Client: The target is an HTH LytTR-type domain-containing protein from Enterococcus: MRIKLFQEDALEEDRTEIYYREMTEQIEKVRQLLEDSVPQLFGLEDGEQVLLSLEEIFYIDTVDKKTFAYLRKQVYQIQGSLTFLESALSKHGFCRISKANIVNIQQIERVKSEANMRLKVVLNNQEELVISRYYRKIFQNYLKKVRGILHD

The starting nanobody is: QVQLQESGGGLVQAGGSLRLSCTTSGFTSRLGLASWFRQAPGEEREFVGRISVKPGVTRYADSVKGRFTISRDNAKNTFYLQMNSLKTEDTAVYYCAAVGSRSDEEYWGQGTQVTVSS

Structure prediction before any mutation:
């Protein structure tokens, strides 16, 4: 792979163009690295939108058909269903763990076994979430997938 | 100086009710979150629930959901834990904790004993 870098001070933003003859594993890995954009998630505060840092979110839930993101200092109402957010945030460490909850795995301090084959998740802010029986395998598979990506 | 003070603990029979109060003072900014935790003898501290000041959303541990309710006084800076249908396993020292909206520091009260007898 031949690489040329050009500095152009007049650019409004950096850009990358990849020319290839055939799609290879190497090209696919480079494309995935460059396309891993962080979705913009906005919270509502007094009618104004606030851009949220995904790494600061502990978990997302639904209460009375409204969706909320839970941070250390504040809770924000956010847009989107849990189904949409599960898909949109899955590459950023967010995993659905029940009908009502999505957790940021980077905020998990520990996981404990519970009765009825459930798991208790303790977060870095000491809040607790329950992984329901139905979502237990989904959560375990998600952790394997993330671990496999980091090891590769 | 930021201070949190719990009150309202005591002895109650199983199936009974208690209401705990957490009075806060000394915050220089709007209060962001308030939480309740509990600790039984020989056990780790356990999350009970929390309330945000805006938008006023509550969350509870599964062990207390449907029995406990957190609310806020309209006068601000006072939070309540209404405990209904109490069980002997609810016996613990209950702590309130709070975070200001512009502070990274979490503040804790001294705790109030709740004892549920059979």
């Amino acid at each position: 792979m031949r690489i040329k870098l050009f500095q152009e001070d007049a650019l409004e933003e950096d850009r990358t163009e990849i020319y290839y003859r055939e799609m290879t594993e190497q090209i696919e890995k480079v494309r995935q690295l460059l396309e891993d954009s962080v979705p913009q998630l906005f919270g509502l505060e007094d009618g104004e939108q606030v851009l949220l840092s995904l790494e600061e979110i502990f978990y997302i839930d639904t209460v009375d058909k409204k969706t909320f993101a839970y941070l250390r200092k504040q809770v924000y109402q956010i847009q989107g269903s849990l189904t949409f957010l599960e898909s949109a945030l899955s590459k950023h460490g967010f995993c659905r763990i029940s009908k009502a909850n999505i957790v940021n795995i980077q905020q998990i301090e520990r996981v404990k076994s519970e009765a009825n084959m459930r798991l208790k998740v303790v977060l870095n802010n000491q809040e607790e979430l329950v992984i329901s029986r139905y979502y237990r395998k989904i959560f375990q598979n998600y952790l394997k997938k993330v671990r496999g990506i980091l090891h590769d | 100086q930021v201070q949190l003070q719990e009150s309202g603990g005591g002895l109650v029979q199983a199936g009974g009710s208690l209401r705990l109060s957490c009075t806060t003072s000394g915050f220089t900014s709007r209060l962001g979150l308030a939480s309740w935790f509990r600790q039984a003898p020989g056990e780790e501290r356990e999350f009970v629930g929390r309330i945000s000041v805006k938008p006023g959303v509550t969350r509870y541990a599964d062990s207390v959901k449907g029995r406990f309710t957190i609310s806020r006084d309209n006068a601000k800076n006072t939070f309540y834990l209404q405990m209904n249908s109490l069980k002997t396993e609810d016996t613990a020292v209950y702590y309130c904790a709070a975070v200001g909206s512009r502070s990274d520091e979490e503040y804790w009260g001294q705790g109030t004993q709740v004892t549920v007898s059979s």

Numbering each chain sequentially, how does the binder sit?

Consultant: All structures and binding outcomes here are predictions, with no affinity measurements behind them. CDR2 lies across the target's F68, Y70 and V75, while CDR1 and CDR3 meet its K73 loop. Framework residues F37 and F47 cover target residues Q126 to E128. Salt bridges join binder R30 to target E45, K54 to D46, E44 to R110 and K112, and D62 to R118.

Client: What comes of the opening round, L33->Y, R59->K, S103->N and D104->E?

Consultant: Predicted affinity falls sharply, so the start remains the baseline. Binder L33 loses its modelled seat on target K73 and Q74, and R59 its hydrogen bonds and salt bridge, as no reliable binding arrangement emerges. No single mutation can be blamed.

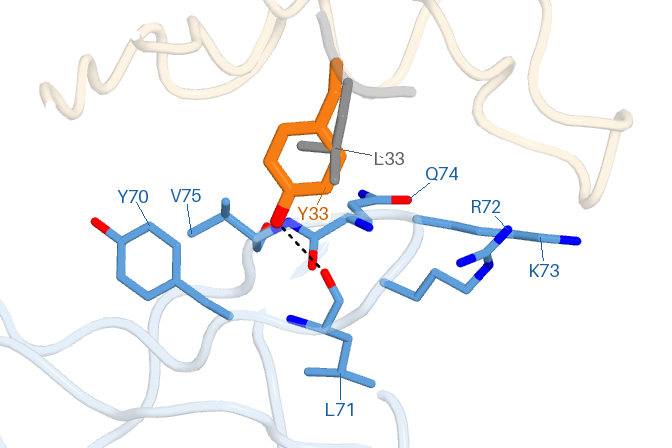
L33->Y beside target Y70 to V75, with the old side chain gray, the new one orange and target residues blue. Only one of the repeated predictions is pictured each time, with dashes for its possible hydrogen bonds; the text follows the consensus of the predictions, so the two can differ.

Client: And R30->N with S52->G?

Consultant: The pair is predicted to be severely damaging and is dropped. In the baseline, R30 pairs with target E45 and S52 rests against V75. The variant cannot be placed with confidence; lost charge or a looser CDR2 could be responsible.

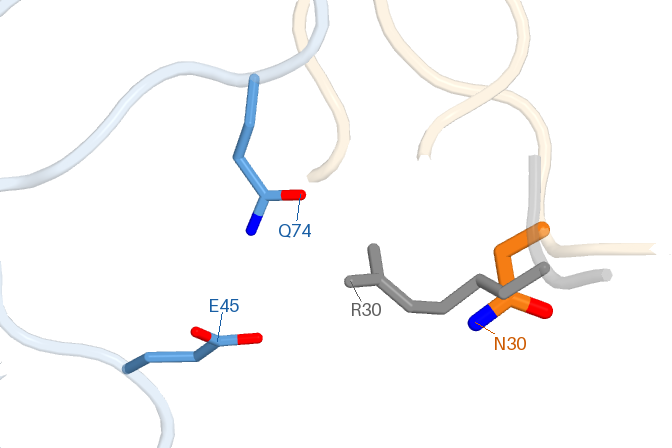
R30->N near target E45 and Q74.

Client: What does G32->T do in CDR1?

Consultant: The modelled interface improves, making this the baseline. Glycine only grazes target K73, whereas threonine hydrogen-bonds to its backbone. Binder K54 also gains a backbone hydrogen bond to target Q74. A small polar side chain seems to help anchor this loop.

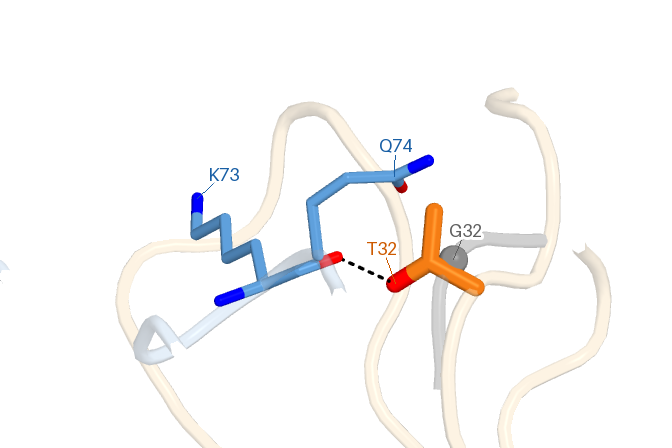
G32->T beside target K73 and Q74.

Client: How about L33->F next door?

Consultant: This is expected to be a much weaker binder and is set aside. Leucine lies against target K73, but with phenylalanine the binding position becomes uncertain. The rigid ring may not fit these surroundings.

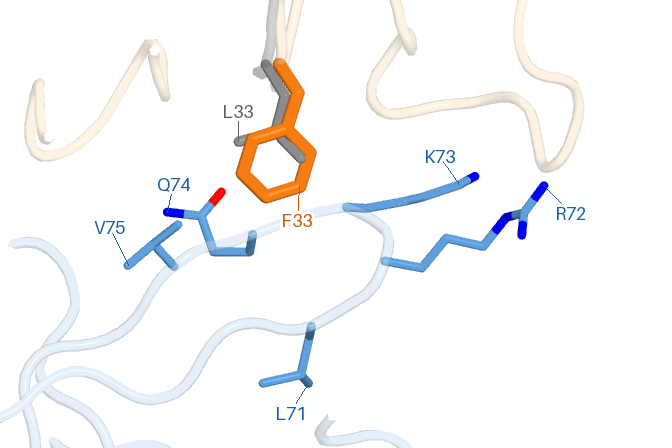
L33->F alongside target L71 to V75.

Client: What follows from K54->L with S103->W?

Consultant: The modelled interface deteriorates badly, and the baseline stands. K54 offers a salt bridge to target D46, and S103 a backbone hydrogen bond to K73; their replacements yield no dependable complex. Leucine cannot pair with an acid, though tryptophan's bulk could also matter.

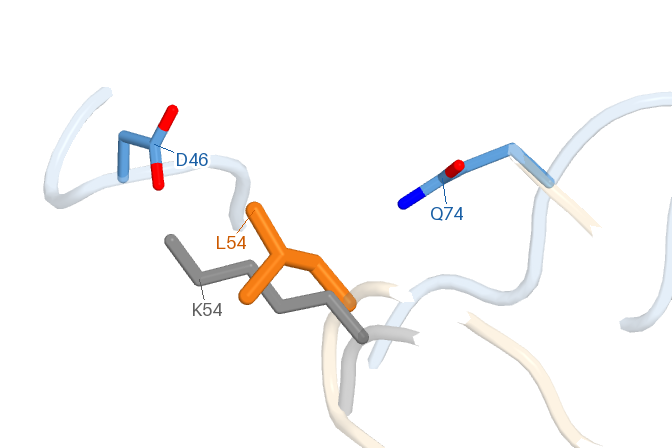
K54->L near target D46 and Q74.

Client: And P55->R in CDR2?

Consultant: Predicted affinity falls steeply, so proline stays. It contacts target F68 and V75, while the arginine variant has no convincing placement. A long, charged side chain probably suits this hydrophobic patch poorly.

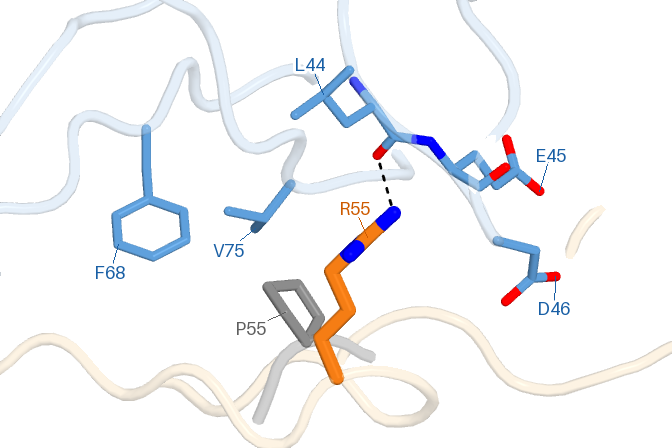
P55->R among target L44, E45, D46, F68 and V75.

Client: What about P55->V?

Consultant: Valine is predicted to be damaging, though less so, and is not kept. It touches target F68 but misses V75. Binder K54 gains a salt bridge to target E45 while losing its backbone bond to Q74. Being hydrophobic is apparently not enough here.

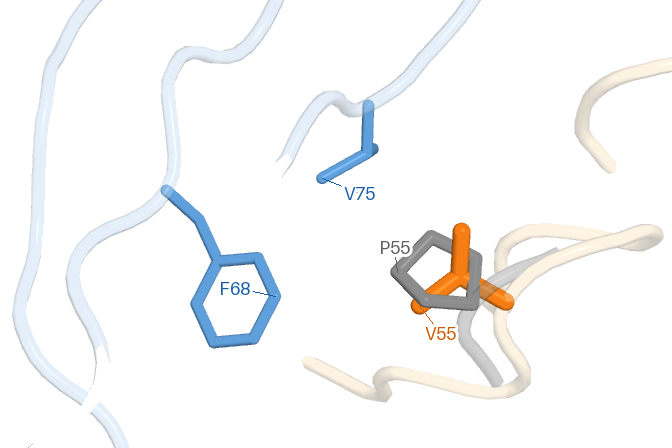
P55->V beside target F68 and V75.

Client: How does the round with V57->I and D104->E go?

Consultant: Predicted affinity rises, and both enter the baseline. Isoleucine keeps valine's contact with target F68 and reaches V63, while binder T32 settles against target Q74. Position 104 goes from a marginal contact with K73 to nothing persistent. Fuller hydrophobic packing may help, but neither mutation is isolated.

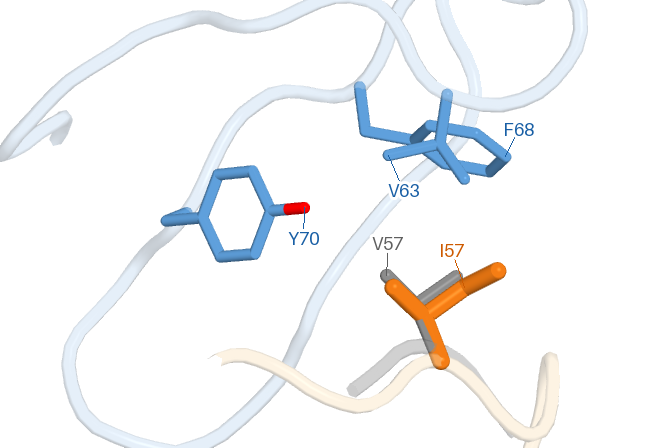
V57->I with target V63, F68 and Y70.

Client: What happens with R59->Y?

Consultant: A far weaker binder is expected, so arginine remains. It lies on the target's Y59 and hydrogen-bonds to the E128 backbone. Tyrosine gives no trustworthy complex, perhaps because this acidic neighbourhood favors arginine's charge and hydrogen-bonding reach.

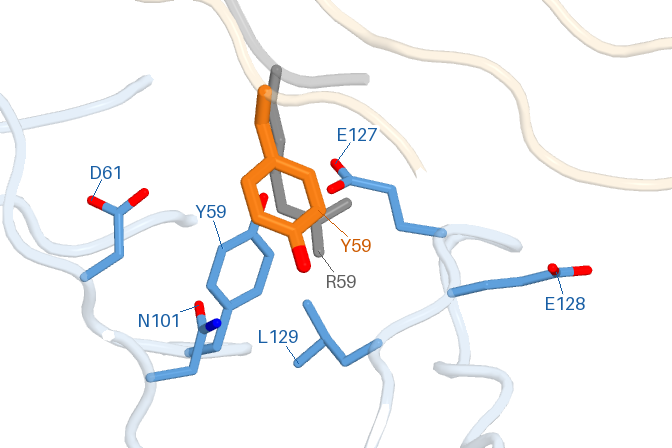
Binder R59->Y amid target Y59, D61, N101 and E127 to L129.

Client: And L33->F on the present baseline?

Consultant: The modelled interface deteriorates, and leucine stays. The ring adds target Y70 and V75 to the K73 and Q74 contacts, but binder T32 comes away from Q74 and S52 from V75. It seems to gain room at its neighbours' expense.

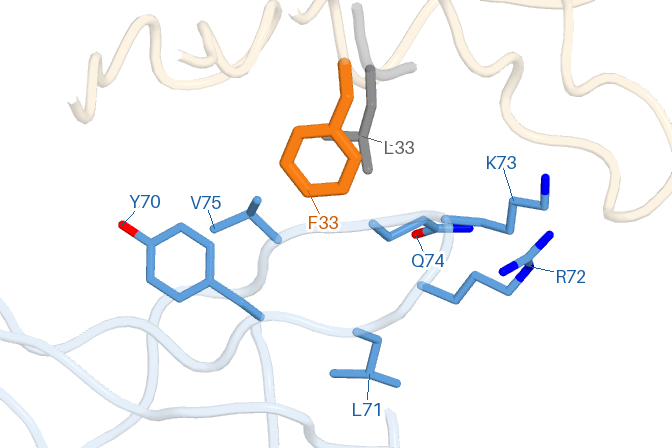
L33->F against target Y70 to V75.

Client: What about S52->V?

Consultant: Predicted affinity falls, leaving the baseline unchanged. Valine meets target V75 as serine does, yet binder L33 loses target Q74 and P55 loses V75. The branched side chain may crowd them.

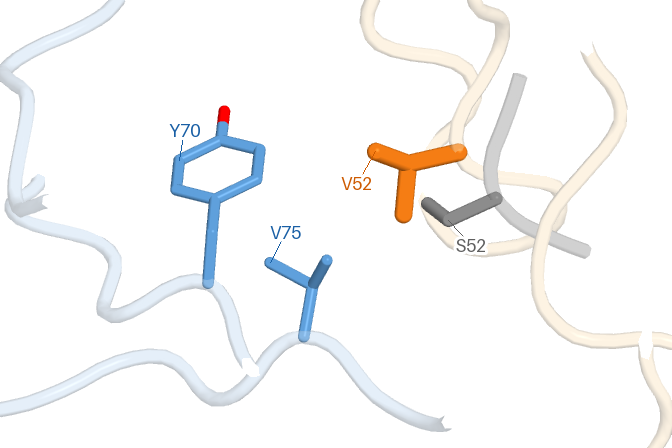
S52->V beside target Y70 and V75.

Client: Where does T32->Y lead?

Consultant: It is predicted to be very damaging, so threonine is retained. T32 hydrogen-bonds to the target's K73 backbone and rests on Q74, whereas the tyrosine variant finds no clear way to dock. The ring is probably too large for that niche.

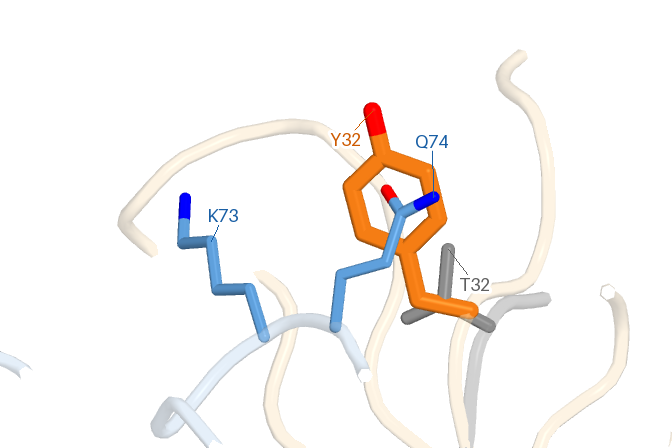
T32->Y next to target K73 and Q74.

Client: How do L33->F, S52->V, P55->Y and S101->R fare together?

Consultant: This is expected to be a stronger binder, and all four carry forward. Position 33 shifts from target K73 and Q74 to Y70 and V75. V52 adds Y70 to its V75 contact, and Y55 covers F68 and V75 as proline does. Where S101 only brushes target K73, R101 takes over the E45 salt bridge from binder R30.

Elsewhere, binder T32 gains packing against target K73, and R50 leaves Y70. Binder R59 trades the target's E128 backbone for a salt bridge to D61 and a hydrogen bond to N101. Since F33 and V52 are each unfavorable alone, the hydrophobic residues may fit as a group, although R101 could also contribute.

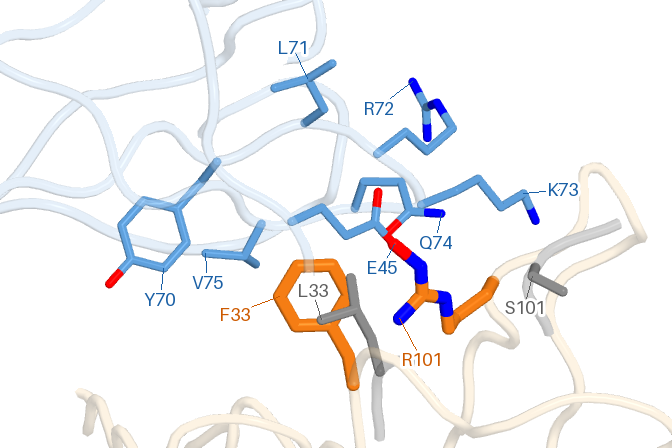
L33->F and S101->R with target E45 and Y70 to V75.

Client: And Y55->I?

Consultant: It is predicted to be tolerated, with little change, and the baseline keeps tyrosine. Isoleucine holds target F68 but gives up V75, while binder F33 gains target K73, which may compensate.

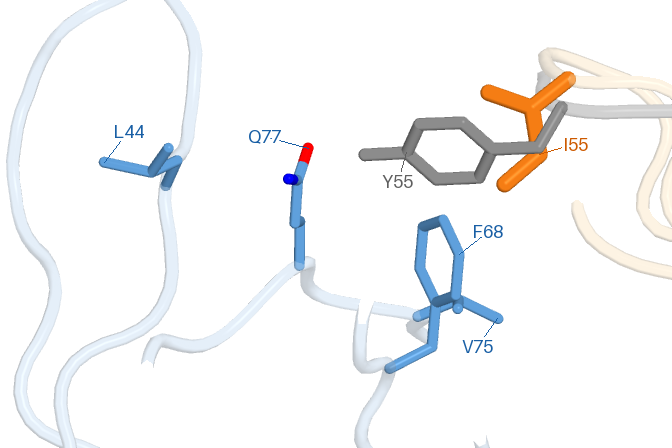
Y55->I among target L44, F68, V75 and Q77.

Client: What does T32->R do?

Consultant: Predicted affinity falls heavily, and threonine stays. Arginine forms a salt bridge to target E45 and a hydrogen bond to Q74, but forfeits the K73 backbone bond. Binder R101 loses E45 and Y55 loses V75. The two arginines may compete for one acid.

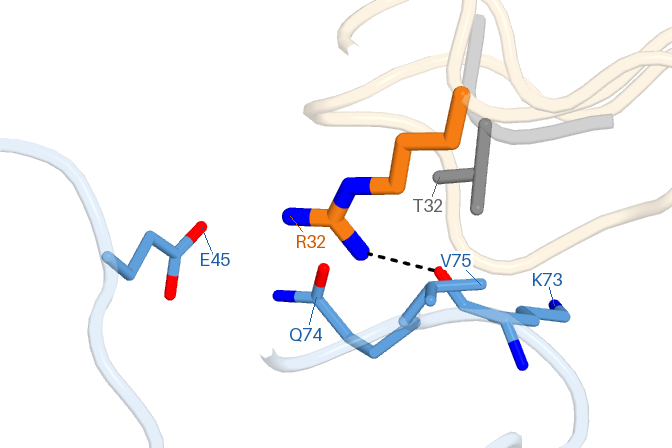
T32->R near target E45 and K73 to V75.

Client: How about S103->V in CDR3?

Consultant: The modelled interface improves, and valine is kept. Like serine, it only skims target K73, so its own contacts do not explain the gain. Neighbouring binder R102 acquires a backbone hydrogen bond to K73, suggesting that valine shapes the loop favorably.

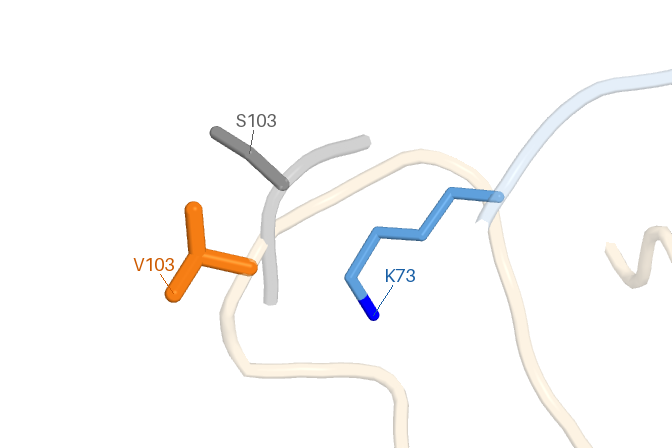
S103->V beside target K73.

Client: Which design is best overall?

Consultant: This last baseline, expected to be a far stronger binder than the start, carries G32->T, L33->F, S52->V, P55->Y, V57->I, S101->R, S103->V and D104->E: QVQLQESGGGLVQAGGSLRLSCTTSGFTSRLTFASWFRQAPGEEREFVGRIVVKYGITRYADSVKGRFTISRDNAKNTFYLQMNSLKTEDTAVYYCAAVGRRVEEEYWGQGTQVTVSS

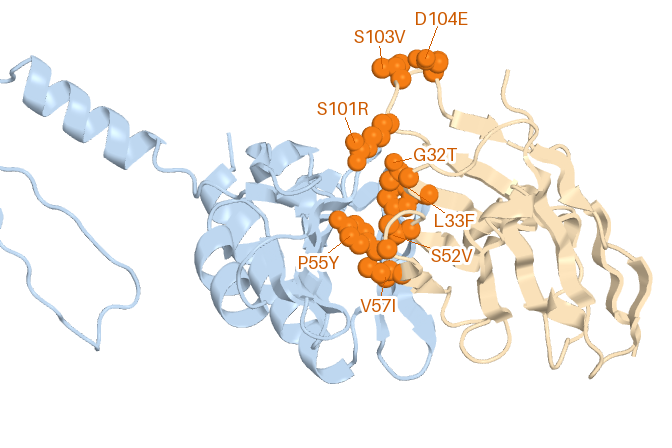
The final complex, with the target pale blue, the binder pale orange and mutated side chains as orange spheres.

Client: So what does this target want?

Consultant: The predictions favor covering its V63, F68, Y70 and V75 with hydrophobic side chains that fit together: binder F33, V52, I57 and tyrosine or isoleucine at 55. They favor a small hydrogen-bonding residue at 32 and valine at 103. Binder K54, R59 and R101 supply positive charges for target D46, D61 and E45, while the framework's aromatic contacts and salt bridges persist.

They argue against bulk at binder position 32, arginine at 55, removing the charge at 59 or possibly 54, and enlarging 33 or 52 in isolation.